# Side-chain edits in a minibinder against a DUF6416 protein

The target is a DUF6416 domain-containing protein from Streptomyces.

Target sequence: MGKPDGQELPFLLEDSAPAWARHSGGPGHDGPDWEATDLDRAVAYYEALSPTARMIFDHLRATPGRRVSCDELVRRFGLNPDGTKNNPNVVAGHMNTTGRARKESGRRYPFFWWAGKDGVGATYAVRRSVAEIFESALKA

Starting binder sequence: MIKEAYEEFKKIMDELDKILDIMKATKDPYYDKFAQITVDILMYYGDELHDALIEEEEKEAKKQ

A model of the two together, with the target as the first chain:
Amino acid sequence: MGKPDGQELPFLLEDSAPAWARHSGGPGHDGPDWEATDLDRAVAYYEALSPTARMIFDHLRATPGRRVSCDELVRRFGLNPDGTKNNPNVVAGHMNTTGRARKESGRRYPFFWWAGKDGVGATYAVRRSVAEIFESALKA
Amino acid sequence: MIKEAYEEFKKIMDELDKILDIMKATKDPYYDKFAQITVDILMYYGDELHDALIEEEEKEAKKQ
């Protein structure tokens, strides 16, 4: 079951892409979607992130719609310096610490995750509409 | 009770980590899906159990 049709996968997922509906998170475990007027909630969420989670989230929201592998995140931020851990778990451990911030925000996670492809483990992305909310909130 | 549940959760995560290690090393075709499952578990259950543990420990310390 390959997808070798000769077309490149989209570099950036548009917010309307079906992939956002197929993320593993499912609506039963998340809160409501982020809305354009959630500026106070976005500031509160962002300020509650650990330093490492904040670096990852900033990277994801800087290129909205790009699915970033856990391998890239580990490499970029030095999250597995001795190479002895599994990159999916390392990244998830940092992103897991944002769950309290998510619950307090009253919204779902502002990022999504999927199975990777070709052995990269897991991938993460932020929707453009959500990235814009956080950009607006943090500019003020 | 919640402490014991969290300790068992951590043991389970350690075993999943060993499985991921083997799957990565052998280039198992299900590695990516299993990694996603592990992330799901951490995102939806790991934080909830940890928060519950912290609340119980704070409650017990105040009784002390």
């Amino acid at each position: 079951m390959g997808k070798p049709d000769g077309q490149e996968l989209p570099f950036l997922l548009e917010d309307s892409a079906p992939a956002w509906a197929r993320h593993s998170g499912g609506p039963g475990h998340d809160g409501p979607d982020w809305e354009a007027t959630d500026l106070d909630r976005a500031v509160a969420y962002y300020e509650a992130l650990s330093p490492t989670a904040r670096m990852i989230f900033d990277h994801l929201r800087a290129t909205p719609g790009r699915r970033v592998s856990c391998d890239e995140l580990v490499r970029r931020f030095g999250l597995n310096p001795d190479g002895t851990k599994n990159n999916p778990n390392v990244v998830a451990g940092h992103m897991n610490t944002t769950g309290r911030a998510r619950k307090e925000s009253g919204r779902r996670y502002p990022f999504f995750w999927w199975a990777g492809k070709d052995g990269v483990g897991a991938t993460y992305a932020v929707r453009r509409s959500v990235a814009e909310i956080f950009e607006s909130a943090l500019k003020a | 009770m919640i402490k014991e549940a969290y300790e068992e959760f951590k043991k389970i995560m350690d075993e999943l980590d060993k499985i991921l290690d083997i799957m990565k090393a052998t280039k198992d075709p299900y590695y990516d899906k299993f990694a996603q499952i592990t992330v799901d578990i951490l995102m939806y259950y790991g934080d909830e159990l940890h928060d519950a543990l912290i609340e119980e420990e704070e409650k017990e310390a105040k009784k002390q």

Every structure and binding effect described here is computed, not measured.

## 1. p.Met43Ala

Problem: Binder Met43, on helix 2, nestles among target Met95, Asn96, Tyr109, Phe111 and Trp113. How does alanine compare?

Solution: It is predicted to diminish binding greatly, so the starting design remains the incumbent, or best so far. No reliable bound arrangement emerges, probably because a methyl group cannot fill this largely hydrophobic pocket.

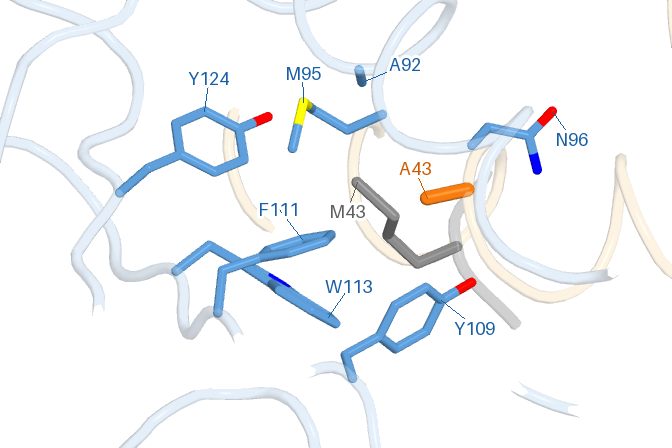
The p.Met43Ala variant is overlaid on the starting pose near Met95, Phe111 and Trp113, with the old side chain gray, the new orange and target residues blue. Dashes in these pictures mark polar contacts in a single prediction; only those that persist from model to model count as bonds in the text.

## 2. p.Leu42Tyr

Problem: Binder Leu42, on helix 2, rests against target Ala92, and its backbone hydrogen-bonds to Asn96. What does tyrosine do?

Solution: It brings a predicted gain and is carried forward. Tyrosine lies across target Asn89, Ala92, Gly93 and Asn96, where the small alanine and glycine likely leave room for a broad ring.

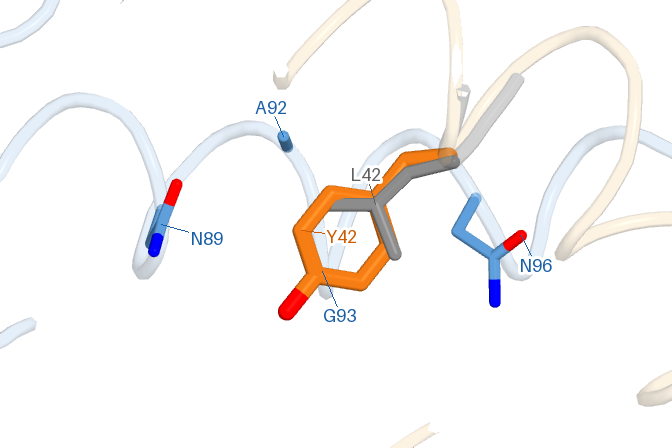
The p.Leu42Tyr edit appears beside target Asn89, Ala92, Gly93 and Asn96.

## 3. p.Tyr42Asn

Problem: Binder Tyr42 now covers that stretch of target helix. What if asparagine replaces it?

Solution: The variant scores below the incumbent. Asparagine touches target Ala92 and hydrogen-bonds to Asn96 but misses Asn89 and Gly93, suggesting that coverage matters more than this bond.

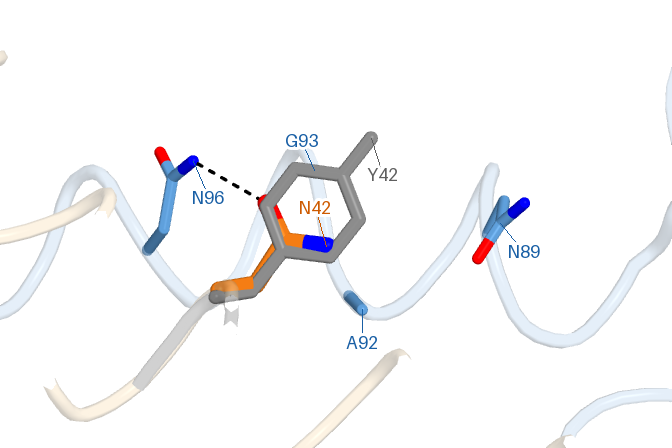
Target Ala92 and Asn96 are shown with p.Tyr42Asn.

## 4. p.Tyr44Thr

Problem: Binder Tyr44, on helix 2, contacts target Gly25, Gly26, His29 and Trp113 and hydrogen-bonds to the Ser24 backbone. How does threonine fare?

Solution: The predicted loss is large, and Tyr44 stays. The binder cannot be placed with confidence, so contacts offer no explanation. Threonine's beta-branching, which helices disfavor, may contribute.

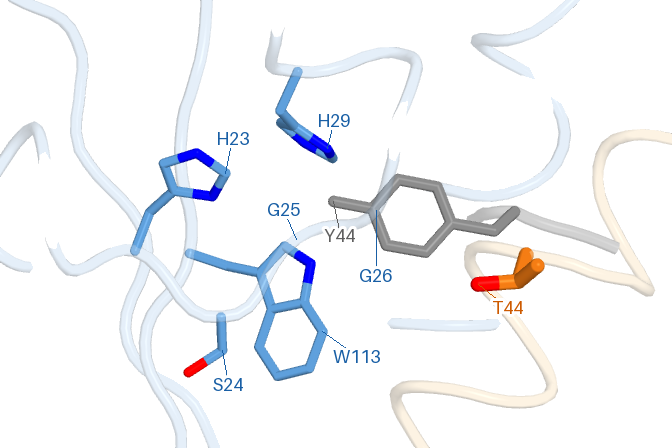
The p.Tyr44Thr edit is drawn with target Gly25, Gly26, His29 and Trp113.

## 5. p.Gln36Ile

Problem: Binder Gln36, on helix 2, lies against Trp114 and Ala115 in a target strand. What follows from isoleucine?

Solution: The predicted effect is negative, so glutamine remains. Isoleucine touches the same residues, leaving the cause unclear, though a flexible polar side chain may better suit the strand's backbone.

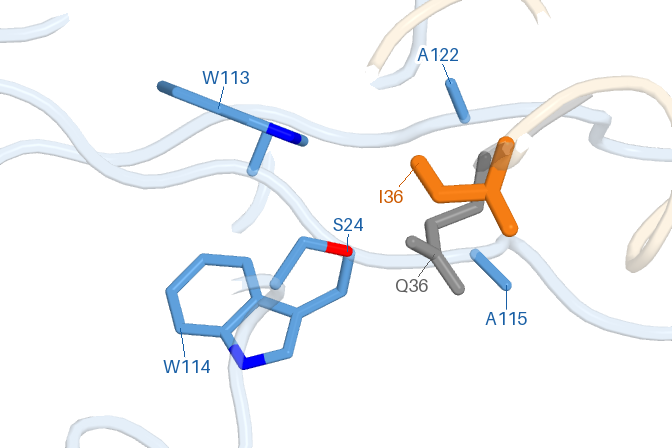
Target Trp114 and Ala115 appear beside p.Gln36Ile.

## 6. p.Glu58Gln

Problem: Binder Glu58, late in helix 2, forms a salt bridge with target Arg100. What happens with neutral glutamine?

Solution: Predicted binding is essentially unchanged, and the incumbent stands. Glutamine hydrogen-bonds to the same arginine, apparently an adequate substitute.

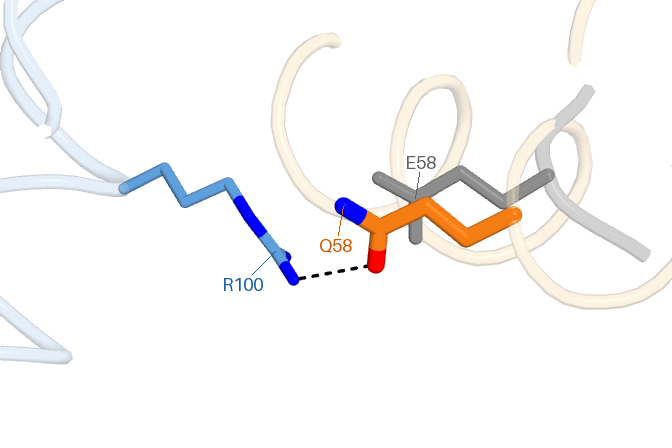
The p.Glu58Gln edit is shown with target Arg100.

## 7. p.Asp21Asn

Problem: Binder Asp21, on helix 1, only grazes target Asn86. How does its amide counterpart compare?

Solution: Asparagine is predicted to boost binding and joins the incumbent. It settles against target Asn86 and hydrogen-bonds to both that residue and the Thr84 backbone. Unlike aspartate, it can donate hydrogen bonds, which probably suits this loop.

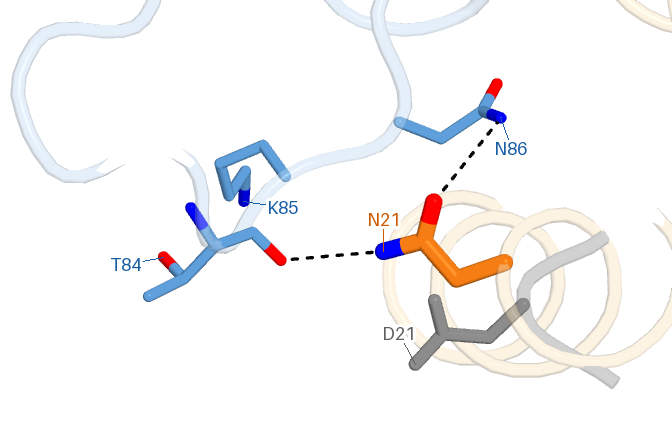
Target Thr84, Lys85 and Asn86 accompany p.Asp21Asn.

## 8. p.Tyr45Gly

Problem: Binder Tyr45, on helix 2, makes only glancing contact with target Pro27. What does glycine do here?

Solution: It is predicted to destabilize the complex and is set aside. Glycine makes no lasting target contact, but little existed to lose. A less stable binder helix is a plausible cause.

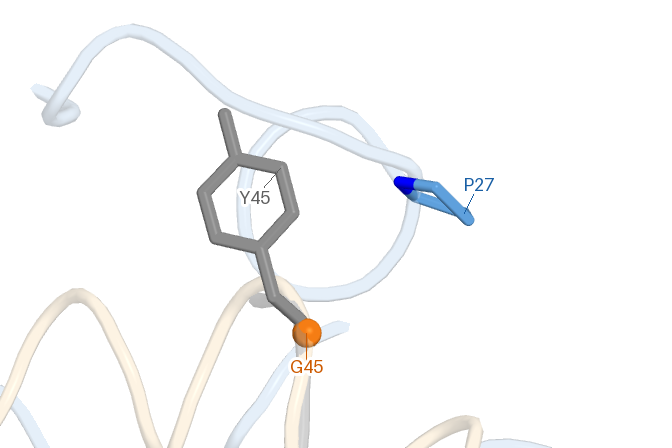
The p.Tyr45Gly edit appears near target Pro27.

## 9. p.Ala35Ser

Problem: Binder Ala35, on helix 2, sits against target Pro88 and Gly121. What comes of adding a hydroxyl?

Solution: The variant scores far below the incumbent. Serine merely brushes target Asn86, Pro88 and Asn89. This snug spot likely favors a nonpolar methyl over a hydroxyl that must shed water.

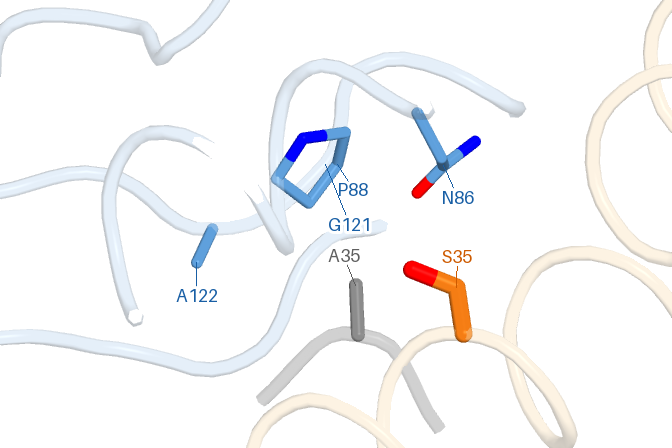
Target Asn86, Pro88 and Gly121 are drawn around p.Ala35Ser.

## 10. p.Tyr44Asp

Problem: Binder Tyr44 still contacts target Gly25, Gly26, His29 and Trp113, now hydrogen-bonding to the Gly26 backbone. How does aspartate fare?

Solution: The predicted effect is about neutral, and tyrosine is retained. Aspartate scarcely reaches target His29, so the ring's contacts seem dispensable. Threonine's result, although on an earlier incumbent, may therefore reflect its own shape.

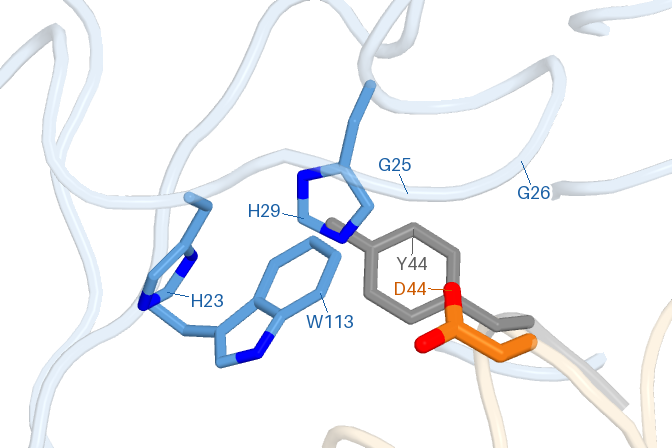
The p.Tyr44Asp edit is shown with target Gly26, His29 and Trp113.

## 11. p.Asp17Leu

Problem: Binder Asp17, on helix 1, meets target Lys85, Asn86 and Asn89, hydrogen-bonding to Asn89 and the Asn86 backbone. What if leucine takes its place?

Solution: A large predicted loss leaves the incumbent in place. Leucine contacts only target Asn86, and binder Asn21 loses its bond to target Thr84. Nonpolar bulk probably fits this polar patch poorly.

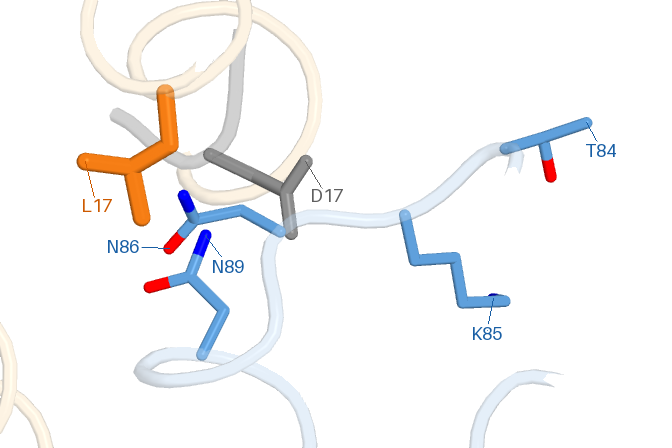
Target Thr84, Lys85, Asn86 and Asn89 appear with p.Asp17Leu.

## 12. p.Asp32Gly

Problem: Binder Asp32, on helix 2, touches target Gly116, Lys117 and Gly119 and hydrogen-bonds to the backbone from Asp118 through Gly121. How does glycine compare?

Solution: It is predicted to diminish binding sharply, so aspartate stays. Glycine only skims the loop, without those bonds. The carboxylate likely anchors the binder by gathering the loop's backbone NH groups.

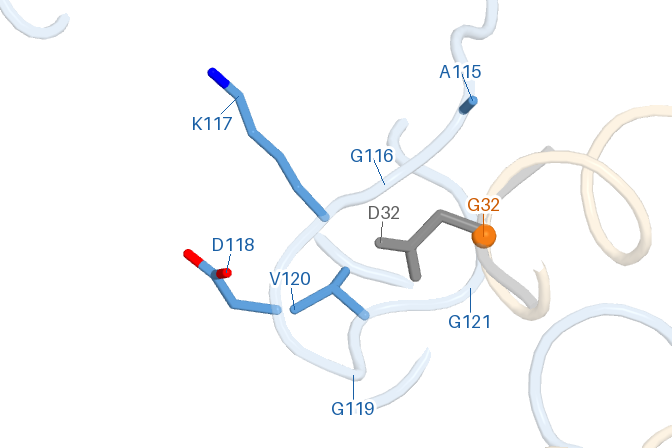
The p.Asp32Gly edit is drawn beside target residues Ala115 through Gly121.

## 13. p.Asp47Ala

Problem: Binder Asp47, on helix 2, forms a salt bridge with target Arg102 and hydrogen-bonds to His29, Tyr109 and, through its own backbone, Asn96. What does alanine do?

Solution: It is predicted to stabilize the complex and is kept. Only the backbone bond survives, while binder Tyr6 gains a hydrogen bond to target Asn96 and binder Glu48 pairs with target Lys103. Stripping water from the aspartate may have cost more than its bonds repaid.

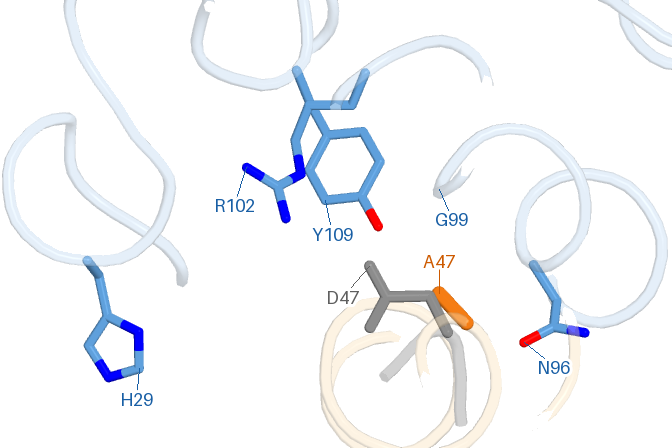
Target His29, Asn96, Arg102 and Tyr109 accompany p.Asp47Ala.

## 14. p.Tyr31Trp

Problem: Binder Tyr31, early in helix 2, hydrogen-bonds to target Asn86 and leans on Gly119 and Gly121. What happens with tryptophan?

Solution: The predicted effect is strongly negative, and tyrosine remains. Tryptophan keeps those contacts and adds target Pro88 and Val120, but binder Asp17 and Asn21 lose packing against target Asn89 and Asn86, respectively. The larger ring may unsettle helix 1.

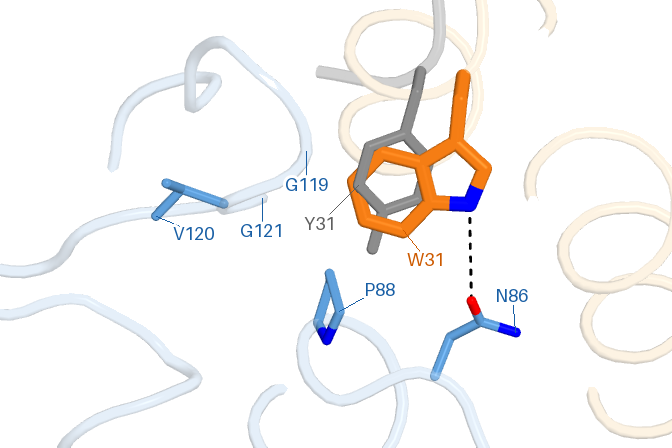
The p.Tyr31Trp edit appears among target Asn86, Pro88, Gly119 and Val120.

## 15. p.Asp17Gly

Problem: Binder Asp17 still lies against target Lys85 and hydrogen-bonds to Asn86 and Asn89. What follows from removing its side chain?

Solution: The variant scores above the incumbent and replaces it. Glycine hardly contacts target Asn86 and Asn89, but binder Asn21 and Gln36 gain bonds to the backbones of target Lys85 and Ala115, respectively. Given leucine's result, free space here probably helps the binder settle.

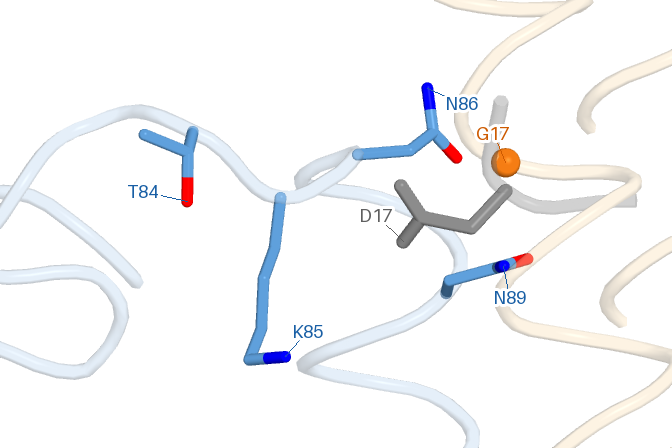
Target Lys85, Asn86 and Asn89 are shown with p.Asp17Gly.

## 16. p.Tyr31His

Problem: Binder Tyr31 continues to span target Asn86, Gly119 and Gly121. How does histidine fare?

Solution: It gives a predicted loss and is not kept. Histidine touches only target Gly119, its smaller ring apparently too short to bridge both loops.

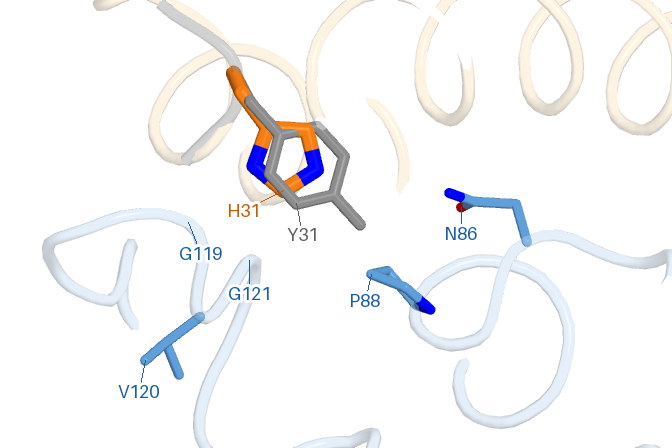
The p.Tyr31His edit is drawn with target Asn86, Gly119 and Gly121.

## What this target wants from a binder

The best variant combines p.Asp17Gly, p.Asp21Asn, p.Leu42Tyr and p.Asp47Ala. It scores far above the start, with a confidently predicted interface.

Final binder sequence: MIKEAYEEFKKIMDELGKILNIMKATKDPYYDKFAQITVDIYMYYGAELHDALIEEEEKEAKKQ

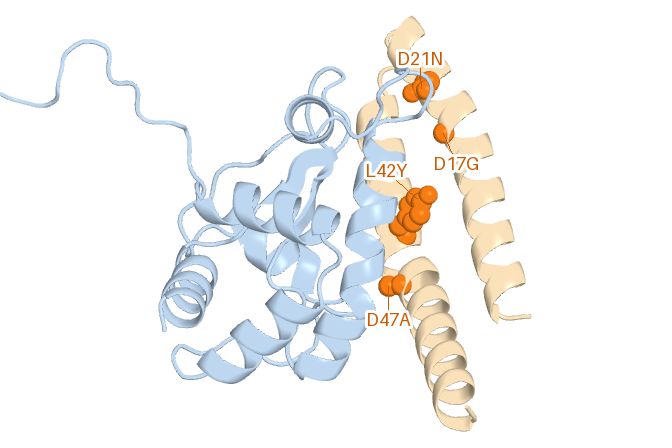
The final complex shows the target in pale blue, the binder in pale orange and side chains that differ from the start as orange spheres.

The predictions favor an interface carried by binder helix 2, with a long hydrophobic Met43 in the pocket, an Asp32 carboxylate against the target's loop backbone, and a small nonpolar Ala35. They prefer tyrosine at binder positions 31 and 42, glutamine over isoleucine at 36, and alanine over aspartate at 47. On helix 1, they favor an amide at 21 and glycine at 17, both near target Asn86.

They disfavor leucine at binder position 17, a larger or smaller ring at 31, a hydroxyl at 35, short side chains at 42 or 43, threonine at 44, and glycine at 32 or 45. The binder's ring at 44 and charge at 58 appear optional.